# Shaping a minibinder for a BTB domain-containing protein

The target is a BTB domain-containing protein from jawed vertebrates (Gnathostomata), and the sequence shown may be just one domain of it. The site lies toward its C-terminal end, where helices, strands and a loop meet.

Target sequence: MRRPGCKRDHRTERSIKRRQARSQKGDFSDCPPITPEPQEGWKKKMSISSECKALRKQNGGSLQTPQIVELNVGGELFTTMLATLKKYPNSKLATMFSGSHPKPPTDAEGRYFIDRPGVYFKYILEYLRSNQVPVQDVQDVYKEAIFYDIEPLIKQLEDSPQIFGEVVARKQFLARVPSYTENIELMIRIARAEAVASRQSSVVACVVKMEEDVAKCRDALHSLDAYKKSAVTFGPWKASPSISDLLDCIKMDIEAKGYKISFQVYSLEKGFLFKSSNFFYKFVFTWW

Starting minibinder, 81 residues: GKVEFIKEVISKIEDRIEEAEEEGDEDLAWELFFIALDLQVKIDFGKVTDELVESVEEVEEKIDEGDLDEEEAQELLKEVQ

Predicted complex (target, then binder):
Amino acid sequence: MRRPGCKRDHRTERSIKRRQARSQKGDFSDCPPITPEPQEGWKKKMSISSECKALRKQNGGSLQTPQIVELNVGGELFTTMLATLKKYPNSKLATMFSGSHPKPPTDAEGRYFIDRPGVYFKYILEYLRSNQVPVQDVQDVYKEAIFYDIEPLIKQLEDSPQIFGEVVARKQFLARVPSYTENIELMIRIARAEAVASRQSSVVACVVKMEEDVAKCRDALHSLDAYKKSAVTFGPWKASPSISDLLDCIKMDIEAKGYKISFQVYSLEKGFLFKSSNFFYKFVFTWW
Amino acid sequence: GKVEFIKEVISKIEDRIEEAEEEGDEDLAWELFFIALDLQVKIDFGKVTDELVESVEEVEEKIDEGDLDEEEAQELLKEVQ
């Protein structure tokens, strides 16, 4: 009787928050009191509160950071108040303009450049200006909100119908599968190690939902133990997800990391279907 | 070549699995499946050695004899591994 390569591999299945709280410094605070040039709607001089008096920033070692900031976000151009960018002191935007971190580089026209997709940045700005949470492009805006670390926006988007199912509910289902995240990383590591000689590399996943089926797979996994880098075991677990949903989640999560991947039931030479109890799946990474 | 030979034996194992299922011998069918899977994995990952080929020749011989049972399949699996 052989031990499968299963290892009871559920030691480190911590739910890891994807969001990093990396703000070590609050905003700061040398707000230059430069009023923009007036139009009729702006003919009143801008009233400088004591809150804004500290928003001075180094700008290439020349002048105080202007009240109006020109941005180039991935080729999209934006103009906004410095105070708007610094509204949430712990955000990456506030940190970029705090003076305690390197300023973003400038483009040829002197605009601060942010190497992110600019098409969604309008939603970030509208949230900072008016707390308007977007109803379009919600998944993409969610990614940008995480990048800029705007925690109130992140939380509001997680409550939206478009995000809740995929991010909140799916995470709860996957938490039932022991070592899911570690197994994803292991699959990628095996595939990369196997890529040296081939346009494609393959990883065998053994997916065993029911505890009673673990023993059936043990002997087949014995020779895979000699090649442990080539196989990854998921399970057992109770309730949702189904095996089909788990396989889709594995594919989705690996694709989200930028890999081209497909999977199929691990076929033998004739494509023979051995009963309905298929435990082995071949995941194929395509490199080029 | 070696890989083509092993693939031919896998095909024979698949035929024997079908026979075992028709006979209701689920335990034998599983042991044969484990042998075929192990061989296919070794082909897929480039782990075909001369020692493996010798073991596969024994597997083919036992299948060709036509009286393979679960205990013999278990021993063949150990030898292939």

Every structure and binding outcome here is computed, and none is measured. Each candidate is made from and compared with the template, the best design so far. The first template is the starting design, which cannot be placed reliably on the target.

## 1. A29W

Binder Ala29, in helix 2, has no contacts we can trust. Predicted affinity for the A29W variant goes down. Its placement is also uncertain, so contacts cannot explain the loss. Alanine stays.

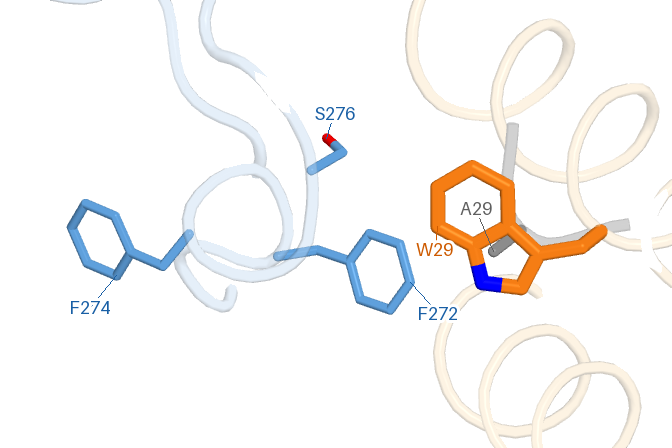
A29W, with the old side chain gray, the new one orange, and target Phe272, Phe274 and Ser276 blue. The close-ups each come from a single predicted structure, whose polar contacts are dashed; the description keeps to bonds found in a majority of the models.

## 2. F34Q and L37Y

Binder Phe34 and Leu37 are hydrophobic helix 2 residues whose partners are unknown. The bottom line on F34Q with L37Y is poorer predicted binding. No dependable pose emerges to explain why, and both mutations are dropped.

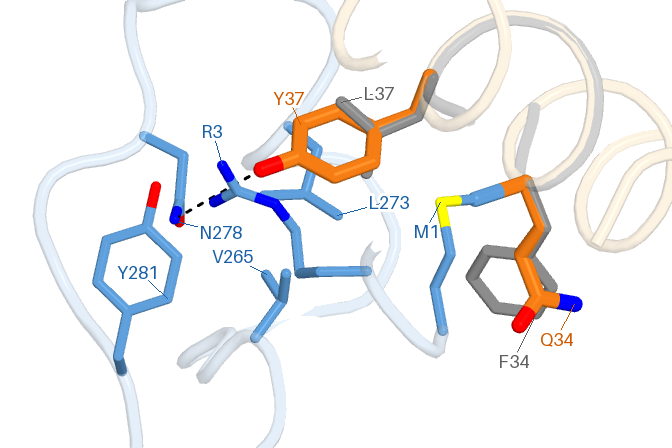
F34Q and L37Y, with the old binder overlaid on the new pose, near target Val265, Leu273 and Tyr281.

## 3. D44M

Binder Asp44, late in helix 2, likewise has no assignable contacts. Binding is modelled for D44M, which hurts it. The complex remains too uncertain to suggest a cause, and aspartate stays.

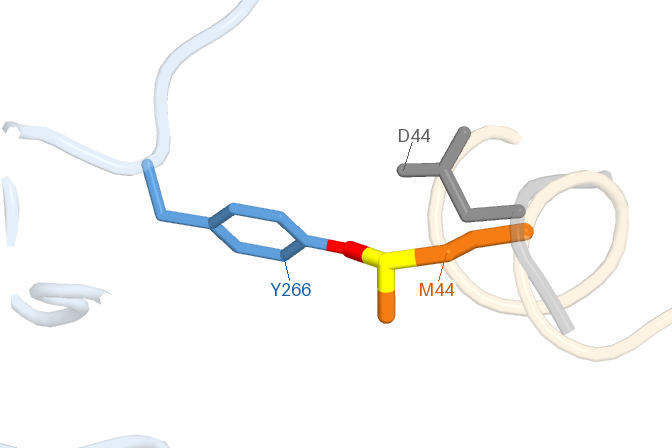
D44M near target Tyr266, with the old binder overlaid on the new pose.

## 4. Q40M

Binder Gln40 is a polar helix 2 residue, also without known partners. One would expect the Q40M variant to bind more tightly than the template. A credible pose appears, with Met40 against target Tyr266. A flexible nonpolar chain probably suits that ring better than an amide does. This candidate becomes the template.

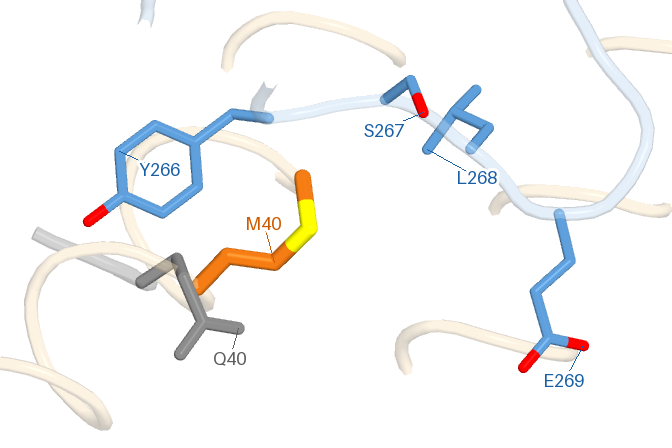
Q40M with target Tyr266, Ser267, Leu268 and Glu269.

## 5. F45K

Binder Phe45, at the end of helix 2, rests on target Ser202, Val204 and Ser230. If the binder takes on F45K, its predicted engagement is severely impaired. The pose becomes unreliable, suggesting that this particular template depends on the ring's packing. The mutation is dropped.

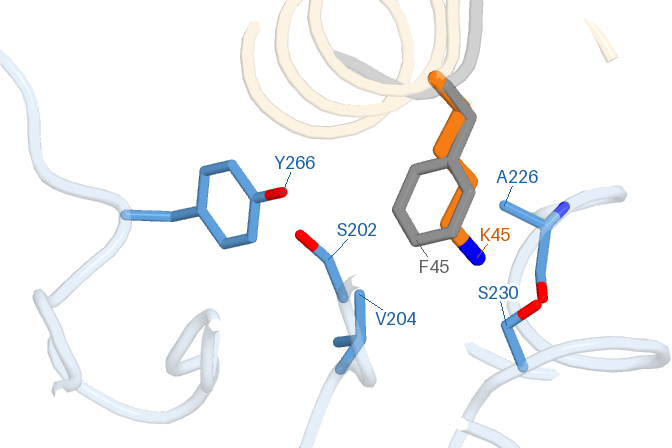
F45K overlaid on the template's pose, with target Ser202, Val204 and Ser230.

## 6. F34K

Binder Phe34, midway along helix 2, lies against target Lys216 and Ala220. Predicted affinity for the F34K variant goes down sharply. The candidate has no trustworthy placement, perhaps because this template has too little other packing to spare the ring. The template is unchanged.

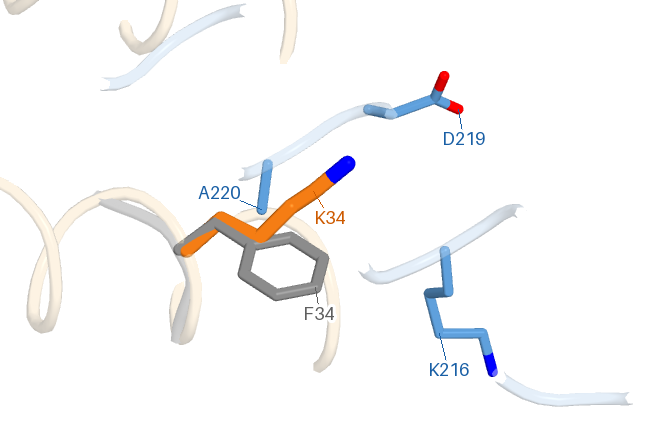
F34K overlaid on the template's pose, with target Lys216, Asp219 and Ala220.

## 7. W30Q and D38V

In binder helix 2, Trp30 contacts target Lys216, Phe272 and Phe279, while Asp38 only grazes target Ser223 and Leu224. The bottom line on W30Q with D38V is greatly improved predicted binding.

Binder Val38 settles against target Ala220, Ser223 and Leu224, whereas Gln30 just brushes target Phe274 and Ser277. Binder Phe33 gains target Phe274, and binder Met40 loses target Tyr266. Replacing a charge beside a nonpolar patch plausibly helps, though neither mutation is tested alone. Both carry forward.

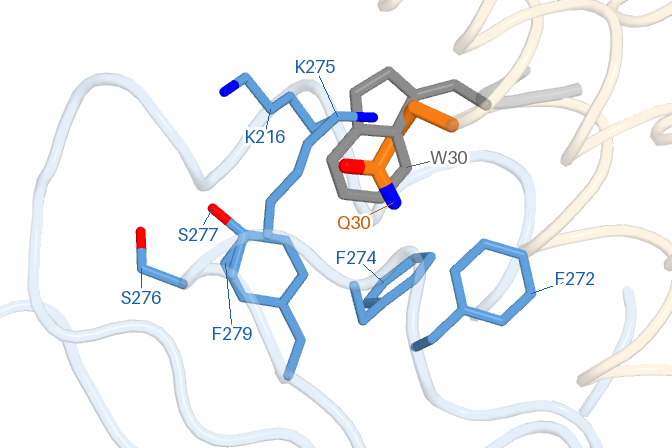
W30Q with target Lys216, Phe272, Phe274, Ser277 and Phe279.

## 8. F45K

In the new template, binder Phe45 still sits on target Ser202, Val204 and Ser230. Binding is modelled for F45K, which makes little difference either way.

Lys45 forms a salt bridge with target Glu194 and a hydrogen bond to the backbone of target Ser202, which may offset the lost ring packing. Compare candidate 5: a mutation's effect depends on the surrounding interface. The template keeps phenylalanine.

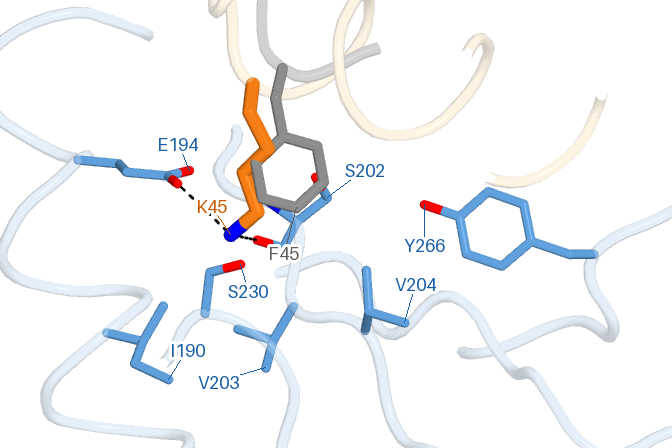
F45K with target Glu194, Ser202, Val204 and Ser230.

## 9. E14Q

Binder Glu14, in helix 1, touches target Leu268 and Lys270. It hydrogen-bonds to the backbone of target Glu269, but also sits near that residue's negative charge. One would expect the E14Q variant to bind more tightly than the template.

Gln14 contacts target Leu268, Glu269 and Phe272, with a hydrogen bond to the glutamate. The neutral amide probably relieves repulsion while preserving hydrogen bonding. E14Q is kept.

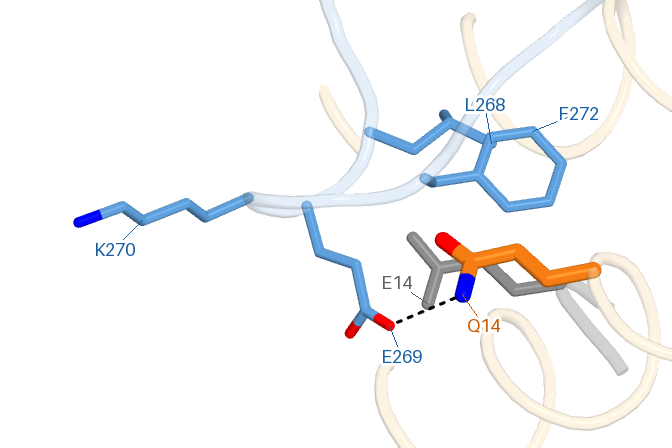
E14Q with target Leu268, Glu269, Lys270 and Phe272.

## 10. L37E and K42T

In binder helix 2, Leu37 nestles against target Tyr266 and Phe280, and Lys42 hydrogen-bonds to the backbone of target Ser223. If the binder takes on L37E and K42T, its predicted engagement is badly impaired.

No reliable pose remains. Burying a carboxylate among aromatic rings is a likely cost, although the lost lysine may also matter. Neither mutation is kept.

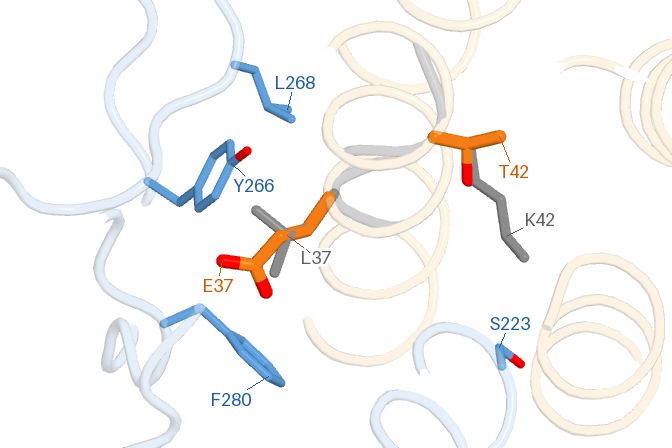
L37E and K42T overlaid on the template's pose, with target Ser223, Tyr266 and Phe280.

## 11. Q30W, F34K and F45K

Along binder helix 2, Gln30 touches target Phe274. Phe34 covers target Lys216, Cys217, Ala220, Phe279 and Phe280, and Phe45 meets target Ser202, Val204 and Ser230. Predicted affinity for the variant with Q30W, F34K and F45K goes up.

The pose shifts. Binder Trp30 lies against target Lys216, Ala220, Ser276 and Phe279 and hydrogen-bonds to target Asp219. Binder Lys34 and Lys45 form salt bridges with target Asp219 and Glu194, respectively. Binder Lys7 and Ile10 replace Gln14 beside target Leu268.

Tryptophan takes over much of the surface Phe34 held, which, with Val38 now present, may explain why lysine is tolerated here but not in candidate 6. The three mutations share the credit and carry forward.

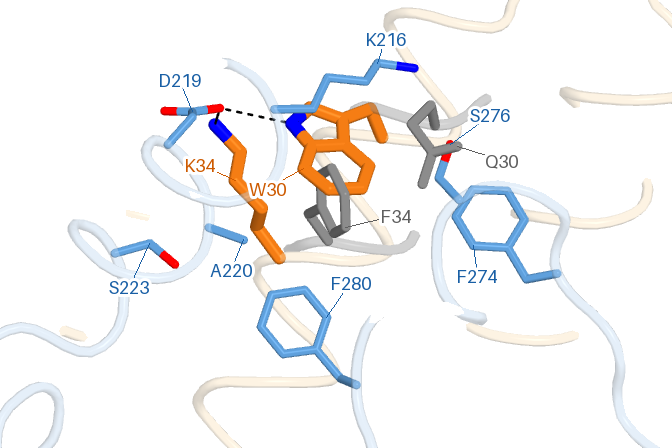
Q30W and F34K with target Lys216, Asp219, Ala220 and Ser223.

## 12. I10Q, S11M and Q81G

In binder helix 1, Ile10 contacts target Leu268 and Ser11 skims target Glu269. The binder's terminal Gln81 hydrogen-bonds to the backbone of target Ser223. The bottom line on I10Q, S11M and Q81G is poorer predicted binding.

Gln10 and Met11 keep the same neighbours, while Gly81 makes no lasting contact. The lost hydrogen bond or a more polar partner for target Leu268 could be responsible. All three are dropped.

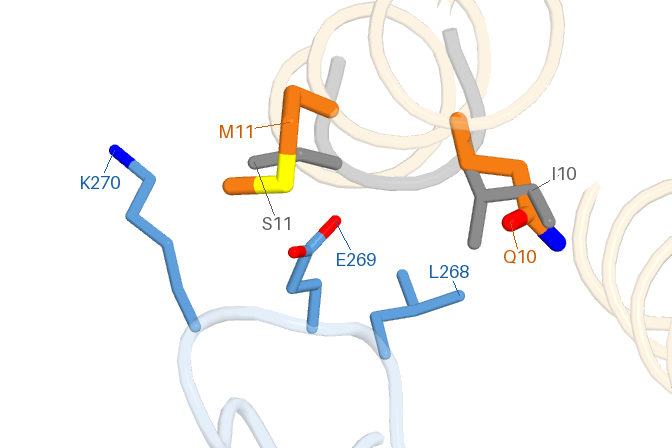
I10Q and S11M with target Leu268, Glu269 and Lys270.

## 13. I17M and K45T

Binder Ile17, in helix 1, leans on target Phe274, while Lys45 engages target Glu194, Ser202 and Tyr227. Binding is modelled for I17M with K45T, which hurts it greatly.

Met17 keeps target Phe274 and adds target Leu268, but Thr45 scarcely reaches target Lys229. Losing lysine's salt bridge and hydrogen bond seems the likelier cause, though the mutations are not separated. The template stands.

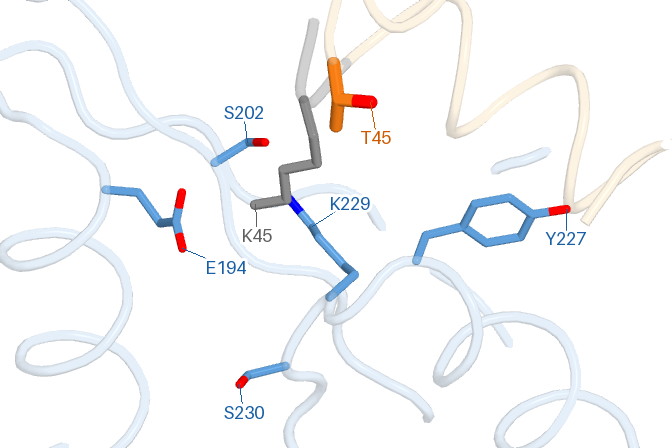
K45T with target Glu194, Ser202, Tyr227 and Lys229.

## 14. E18A, D44E and L77Q

Binder Glu18 (helix 1) touches target Phe272, and Leu77 (helix 4) touches target Ser223. Binder Asp44 hydrogen-bonds to target Tyr266 and pairs with target Lys282. One would expect the variant with E18A, D44E and L77Q to bind more weakly than the template.

Ala18 meets target Phe274, Glu44 adds a salt bridge to target Lys229, and Gln77 hydrogen-bonds to target Ser223. However, binder Trp30 loses its hydrogen bond to target Asp219 and its packing against target Ala220, which may outweigh those gains. None is kept.

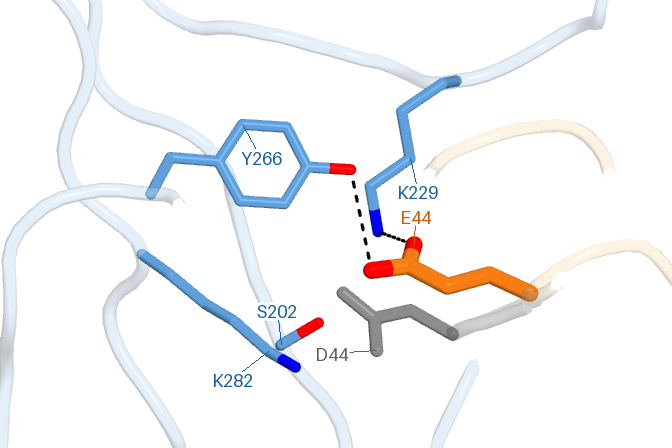
D44E with target Lys229, Tyr266 and Lys282.

## 15. K45N

Binder Lys45 pairs with target Glu194, hydrogen-bonds to the backbone of target Ser202 and lies along target Tyr227. If the binder takes on K45N, its predicted engagement is impaired. Asn45 retains only the tyrosine contact. This single change suggests that lysine's reach and charge matter, and lysine stays.

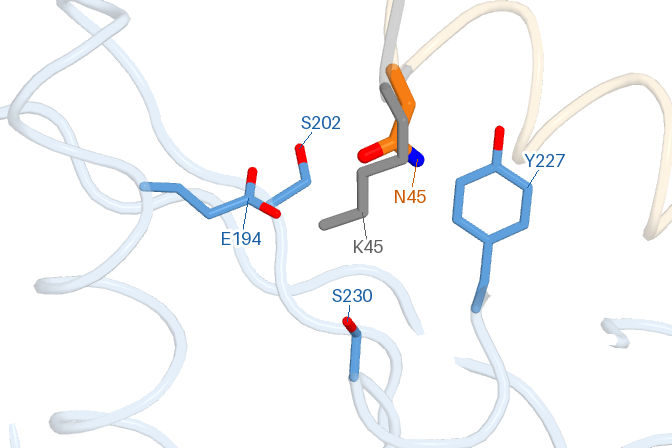
K45N with target Glu194, Ser202 and Tyr227.

## 16. E18I, L37F and K47Y

Binder Glu18 contacts target Phe272, Leu37 fits among target Leu224, Tyr266 and Phe280, and the binder's loop residue Lys47 meets target Tyr227. Predicted affinity for the variant with E18I, L37F and K47Y goes down steeply.

The binder can no longer be placed with confidence. Phenylalanine may overfill leucine's space, but any of the three mutations could contribute. All are dropped.

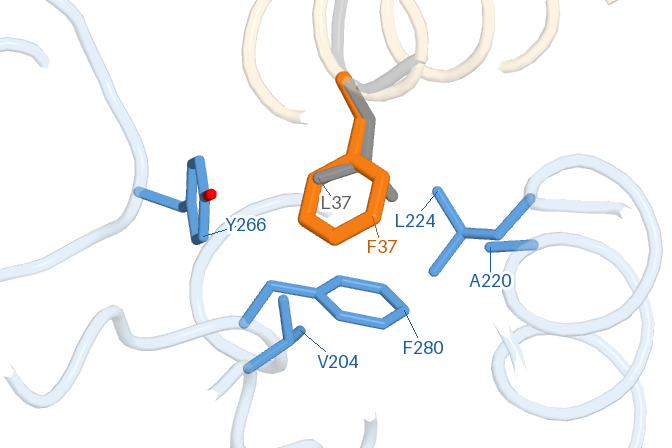
L37F overlaid on the template's pose, with target Leu224, Tyr266 and Phe280.

## What this target wants from a binder

Candidate 11 is the best design overall, with far better predicted binding than the start. It carries E14Q, F34K, D38V, Q40M and F45K, with Trp30 restored.

Final sequence: GKVEFIKEVISKIQDRIEEAEEEGDEDLAWELFKIALVLMVKIDKGKVTDELVESVEEVEEKIDEGDLDEEEAQELLKEVQ

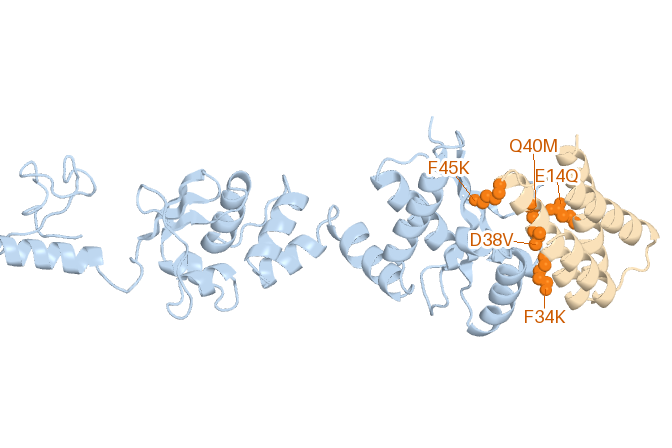
The final complex, with the target pale blue, the binder pale orange and side chains that differ from the start as orange spheres.

The predictions favor a hydrophobic face on binder helix 2. Leu37, Val38, Met40 and Val41 cover the patch around target Leu224, Tyr266 and Phe280. Aromatic side chains extend this face, with Trp30 against target Ala220 and Phe279, and Phe33 against target Phe274. Helix 1 supports the target loop through nonpolar Ile10 and Ile17, with a neutral amide favored over an acid at position 14.

Around this core, the predictions favor complementary charges: binder Lys34 with target Asp219, binder Asp44 with target Lys282, and binder Lys45 with target Glu194. Packing appears to come first, since both lysines fare badly in a template that still has Asp38.

The predictions argue against short polar residues at binder position 45, where lysine or phenylalanine can serve. They also disfavor an acid at 37 or 38 and a bulky ring at 37, though that advice is less certain because it rests on combined mutations.